User: The target is a chemotaxis phosphatase CheX-like domain-containing protein.

Target sequence: MDASFVNPFIAAISSVLPQLGFKTVERTKVFPKDQYIEALGVTINVGLANQVTGNVVFNMTVEAARGLSSTIMMGAAVNQLDSMAQSALCEMANMVAANAANALNNEGMAIQLAPPALSQSTSQFKVCNGSCIVFEMLADNQPFQIGIGVN

Starting minibinder: MKRELSRIFERYKRDFVRDLKRAKSKEEVLDVGAKHLKRARELFYDIQNRGLMDFDDVFKKSDAYLKWFMQTLREYRAKFE

The predicted pose of the binder on its target:
């Protein structure tokens, strides 16, 4: 997968997450995968359409999901991943994907986004029909992965 | 941005506060929050995919709305803590 397609998503994480209240955002690891990632407990999928098809998948443990959603909710305690916490995580995913899609559009690649879909699972998640790339991120020491794949 | 879209944003804010005022528990406040954040996200999605506004304007408005939204939600939630 071309770095010019992937880099807008990583840049979007670095620009969007501080707006959501995160003080530190770090990329810790990058690696290729086959078409699957191992779901860690919470996945949020944003489908890609128009000039490319594929998926951008945020993947995290339930504990990390609670921490991330708490920050988005301005420090509110998140004892369970309730509907509001899930919606907050979906909003984060939407903002990141929208920012990246805009950057790609400015480079001449028209991307449409599907609404984010959150799932609570530890099964494998299919990212695309071929290989995907996985980034491991830390946001205020809460770990998550972002899997990016195009068909 | 068209005047119609600005009226929609103002209506969404009013609807959110109205429902928050009716909530009688922390759980109801959170349910109202989830419903209205999804509603706002769907509007942002529609605006962006249909090209109704410049992206920078949409993003700035969404960010401002989200910050106001989360602060407002926290204030109403705190009434039941």
């Amino acid at each position: 997968m071309d770095a010019s397609f992937v880099n807008p998503f990583i840049a979007a994480i670095s620009s969007v997450l501080p707006q959501l209240g995160f003080k530190t955002v770090e990329r810790t690891k990058v690696f290729p995968k086959d078409q699957y990632i191992e779901a860690l407990g919470v996945t949020i999928n944003v489908g890609l359409a128009n000039q490319v098809t594929g998926n951008v998948v945020f993947n995290m443990t339930v504990e990390a999901a609670r921490g991330l959603s708490s920050t988005i909710m301005m420090g509110a305690a998140v004892n369970q991943l309730d509907s509001m916490a899930q919606s907050a995580l979906c909003e984060m995913a939407n903002m990141v994907a929208a920012n990246a899609a805009n950057a790609l559009n400015n480079e001449g690649m028209a991307i449409q986004l599907a609404p984010p879909a959150l799932s609570q699972s530890t099964s494998q998640f299919k990212v695309c029909n071929g290989s995907c790339i996985v980034f491991e991120m830390l946001a205020d020491n809460q770990p998550f992965q972002i899997g990016i794949g195009v068909n | 941005m068209k005047r119609e879209l600005s009226r929609i944003f103002e209506r969404y804010k009013r609807d959110f506060v109205r429902d928050l005022k009716r909530a009688k528990s922390k759980e109801e406040v959170l349910d109202v929050g989830a419903k209205h954040l999804k509603r706002a996200r769907e509007l942002f999605y529609d605006i962006q995919n249909r090209g109704l506004m410049d992206f920078d304007d949409v993003f700035k408005k969404s960010d401002a709305y989200l910050k106001w939204f989360m602060q407002t939600l926290r204030e109403y939630r705190a009434k039941f803590e």

Reply: Every structure and binding outcome discussed here is computationally predicted rather than measured.

User: What does Leu73Phe do in the binder?

Reply: It gives a far better predicted binder, which becomes the baseline. On helix 3, both leucine and phenylalanine lie against the target's Met84, but the larger ring probably covers that nonpolar side chain more fully. The binder's Leu30, Tyr45 and Gln48 also gain contacts.

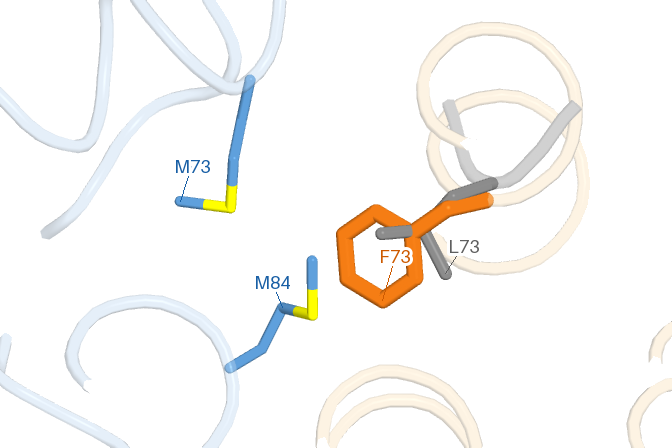
Leu73Phe beside Met73 and Met84, with the old side chain gray, the new one orange and target residues blue. These views use one predicted model apiece and draw its polar contacts as dashes; a bond that most other predictions lack is treated as absent in the text.

User: And Leu66Glu, on the same helix?

Reply: This variant is expected to be a much weaker binder. Leucine rests against the target's Glu91 and Met95, whereas glutamate leaves no reliable binding arrangement. Burying a negative charge beside Glu91 is the likely problem.

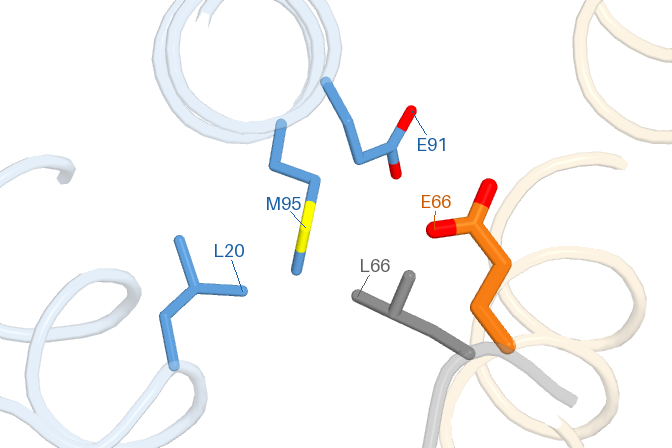
Leu66Glu with target Leu20, Glu91 and Met95.

User: How about Tyr45Thr with Gln71Pro?

Reply: The pair makes a far poorer predicted binder. Tyr45 on helix 2 hydrogen-bonds to target Asn94 and covers the stretch from Leu113 to Pro116, while Gln71 only grazes target Met74. The variant cannot be placed confidently. Proline may disrupt helix 3, but this trial cannot separate the substitutions.

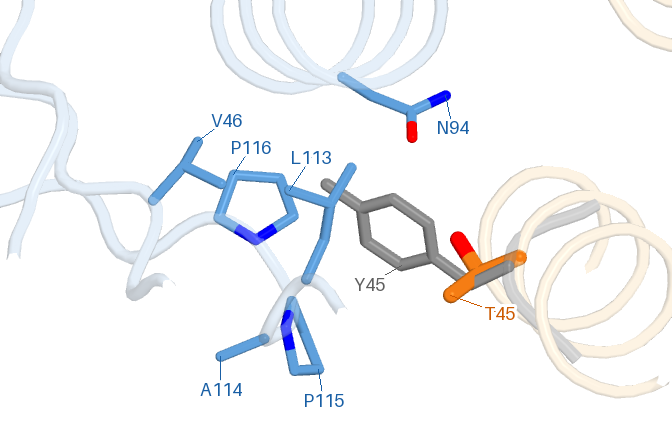
Tyr45Thr, overlaid on the baseline pose, with target Asn94 and Leu113 through Pro116.

User: What happens with Arg41His?

Reply: A much weaker binder is expected. From helix 2, arginine forms a salt bridge with target Glu91 and a hydrogen bond to the backbone of Ser87. Histidine, shorter and mostly neutral, probably cannot replace these links, and no dependable pose emerges.

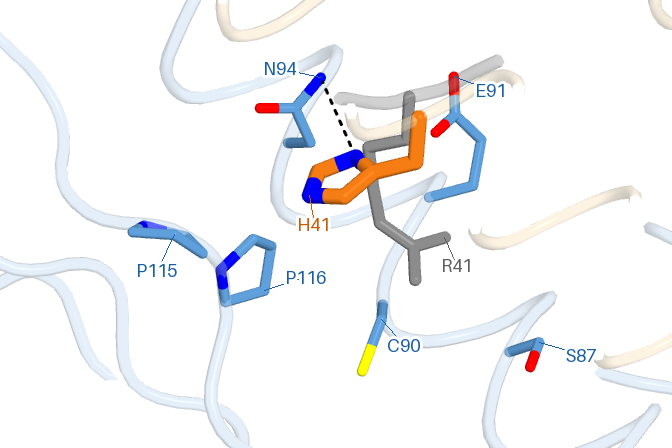
Arg41His with target Ser87, Cys90, Glu91 and Asn94.

User: What about Phe9Leu in helix 1?

Reply: It is a far poorer predicted binder. Neither residue steadily touches the target, so direct contacts don't explain this. The binder's Arg41, Phe44 and Tyr45 each lose a contact, suggesting that the ring supports helix 2 from within the fold.

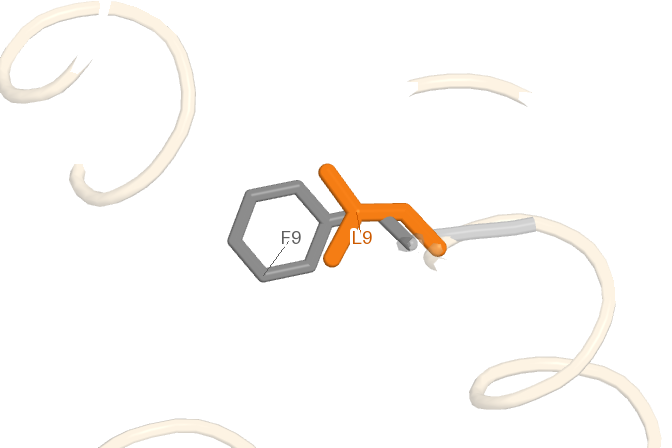
Phe9Leu, with no target residue near enough to draw.

User: How does Asp31Glu fare?

Reply: The result is expected to be a much weaker binder. Aspartate on helix 2 hydrogen-bonds to target Ser83, which glutamate merely brushes. The charge is unchanged, so the extra length probably spoils the bond's geometry.

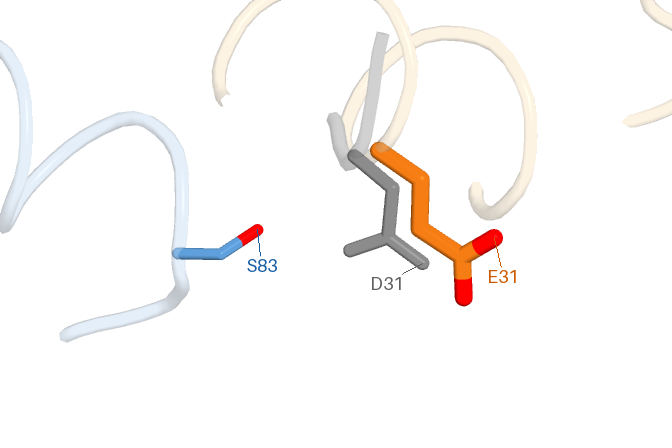
Asp31Glu beside target Ser83.

User: And Phe44Tyr?

Reply: That is a poorer predicted binder. This helix 2 ring trades contact with target Ala98 for Met95, and the binder's neighboring Tyr45 loses contacts. Accommodating the added hydroxyl may displace both rings.

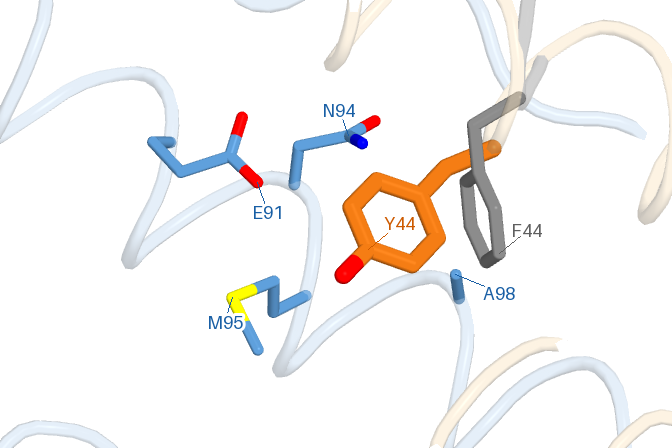
Phe44Tyr with target Asn94, Met95 and Ala98.

User: What comes of Gln48Asp plus Arg77Tyr?

Reply: Together they are expected to make a far weaker binder. The binder's Gln48 and Arg77 hydrogen-bond to the target backbone at Ala98 and Ala77, respectively, while the variant has no trustworthy pose. Losing either long hydrogen-bond donor could be responsible.

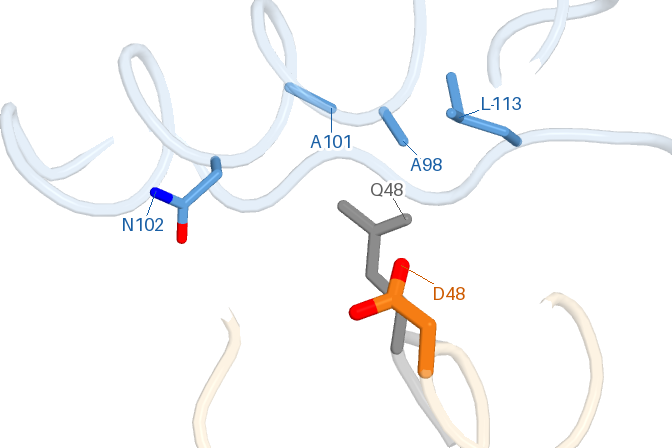
Gln48Asp with target Ala98, Ala101 and Asn102.

User: What does Gln71Leu do?

Reply: It yields a comparable predicted binder, so the baseline keeps glutamine. Leucine settles against target Met74, which glutamine only skims, but this contact seems too peripheral to matter.

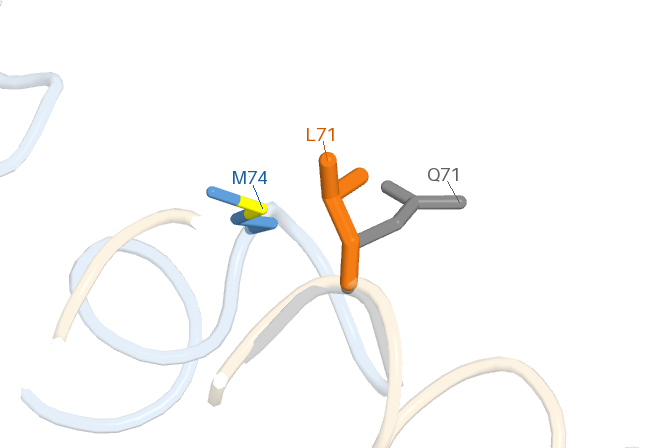
Gln71Leu beside target Met74.

User: And Tyr45Asn?

Reply: This is a much poorer predicted binder. The pose changes, with asparagine hydrogen-bonding to target Asp82, away from tyrosine's site by Asn94 and Pro115. The small amide apparently cannot hold the original arrangement in this design.

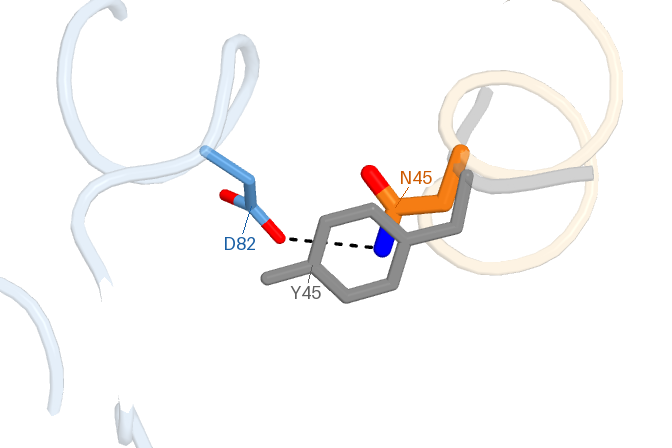
Tyr45Asn near target Asp82, with the baseline binder overlaid on the variant's pose.

User: How do Ala34Phe and Lys67Asn fare together?

Reply: They are expected to produce a far weaker binder. Ala34 on helix 2 sits against target Ser83, and Lys67 lightly touches target Gln19 and Met74. No convincing complex emerges afterward. Phenylalanine may be too bulky for alanine's space, though its effect is not isolated.

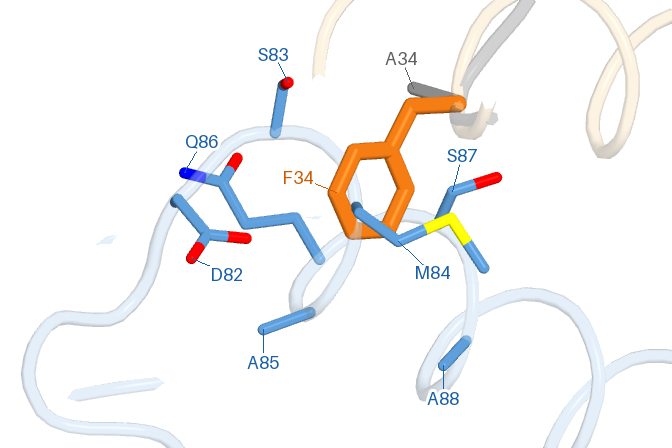
Ala34Phe, overlaid on the baseline pose, with target Ser83, Met84 and Ser87.

User: What about Tyr45Arg with Phe55His?

Reply: The combination is a much poorer predicted binder. It removes both the tyrosine by the target's prolines and a helix 3 phenylalanine facing target Ala98, Asn99 and Asn102, leaving the placement uncertain. Either polar replacement may pack less well.

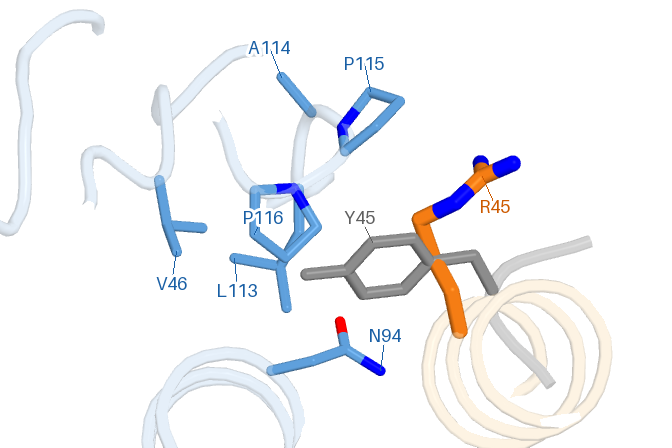
Tyr45Arg with target Asn94 and Leu113 through Pro116.

User: And Tyr45Thr with Ser62Arg?

Reply: This variant is expected to be a stronger binder, and both substitutions join Phe73 in the baseline. Threonine keeps a hydrogen bond to target Asn94 but gives up tyrosine's broad packing. On helix 3, Ser62 has no steady target contact, whereas arginine lies along Met95 and hydrogen-bonds to Asn99. That reach may offset the lost ring, although neither substitution is tested alone.

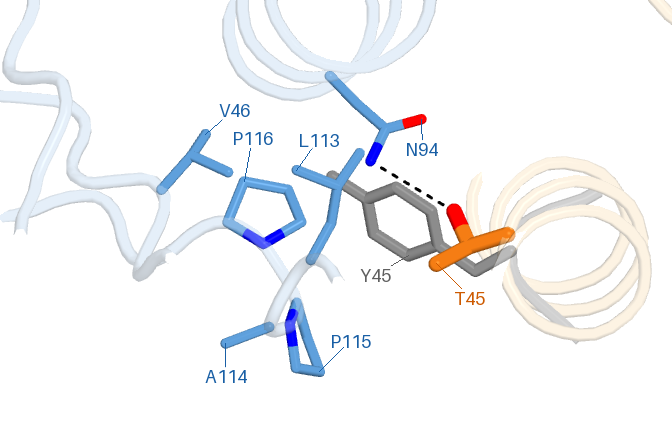
Tyr45Thr with target Asn94 and Leu113 through Pro116.

User: What does Leu37Tyr do?

Reply: It makes a far poorer predicted binder than the new baseline. Leucine on helix 2 meets target Ser87 and Glu91. Tyrosine also reaches Met84 and Ala88, but the binder's Asn49, Leu66 and Arg74 lose contacts, so the ring may wedge the surfaces apart.

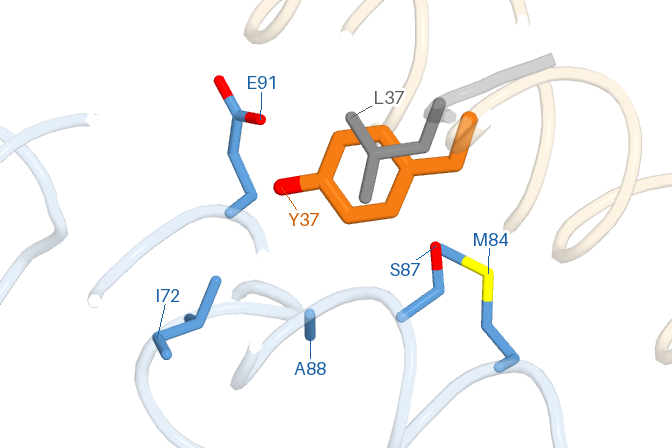
Leu37Tyr with target Met84, Ser87, Ala88 and Glu91.

User: How about Leu37Val with Lys67Trp?

Reply: A much weaker binder is expected here. Valine retains leucine's partners and adds target Met84, while tryptophan makes fuller contact with target Met74 than lysine does. These contacts don't explain the result. Valine's low helix preference or tryptophan's bulk might contribute.

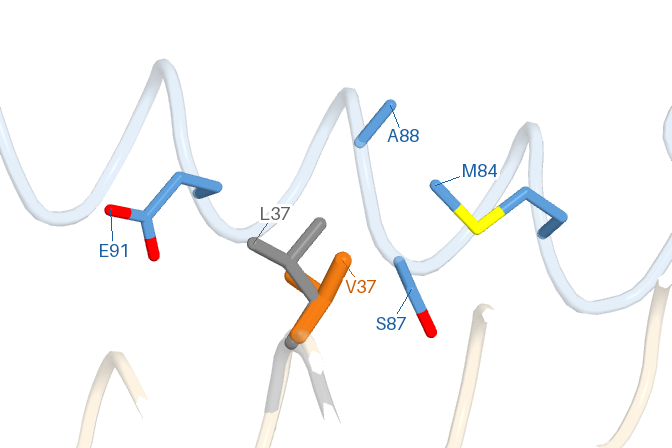
Leu37Val with target Met84, Ser87, Ala88 and Glu91.

User: What happens with Phe59Lys?

Reply: The design becomes a far poorer predicted binder. The helix 3 ring covers target Ala98, Asn99 and Asn102, whereas lysine yields no reliable pose. A flexible, charged chain is probably a poor substitute for that flat surface.

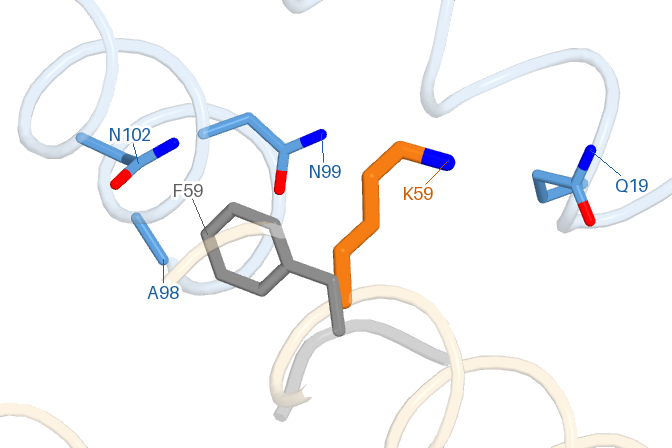
Phe59Lys, overlaid on the baseline pose, with target Ala98, Asn99 and Asn102.

User: And Thr45Met with Phe73Leu?

Reply: This pair is expected to give a much weaker binder. Methionine lacks the hydroxyl that bonds to target Asn94, and leucine lacks the ring lying against target Met73 and Met84. The variant has no well-defined placement. The earlier Leu73Phe trial suggests that losing the ring matters, but methionine's share is unknown.

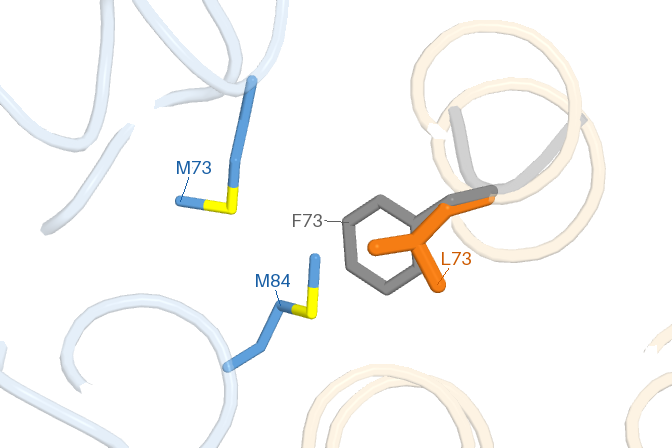
Phe73Leu, overlaid on the baseline pose, with target Met73 and Met84.

User: Which design ranks highest overall?

Reply: The one carrying Tyr45Thr, Ser62Arg and Leu73Phe, a far better predicted binder than the start.

Its sequence: MKRELSRIFERYKRDFVRDLKRAKSKEEVLDVGAKHLKRARELFTDIQNRGLMDFDDVFKKRDAYLKWFMQTFREYRAKFE

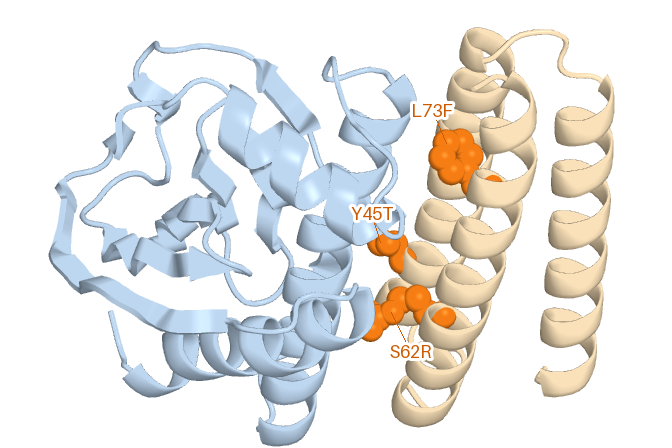
The whole complex, with the target pale blue, the binder pale orange and side chains that differ from the start as orange spheres.

User: What does this target want from a binder?

Reply: The predictions favor nonpolar side chains on helix 3 against the target's methionines: Phe73 and Met70 by Met73 and Met84, and Leu66 by Met95. The binder's Phe59 supplies a ring over target Ala98 and Asn102.

Among polar contacts, they favor the binder's short Asp31 at target Ser83 and its long, positive Arg41 at target Glu91. Binder Thr45 and Arg62 are favored as a pair, bonding to target Asn94 and Asn99. The binder's medium-sized Leu37 is best kept, as are Phe44 and Phe9, the latter despite lying outside the interface.

In the binder, the predictions disfavor an acid at position 66, lysine at 59, a large ring at 37 and asparagine at 45. Bulk at 34 and proline at 71 also look risky, though that evidence comes only from paired substitutions.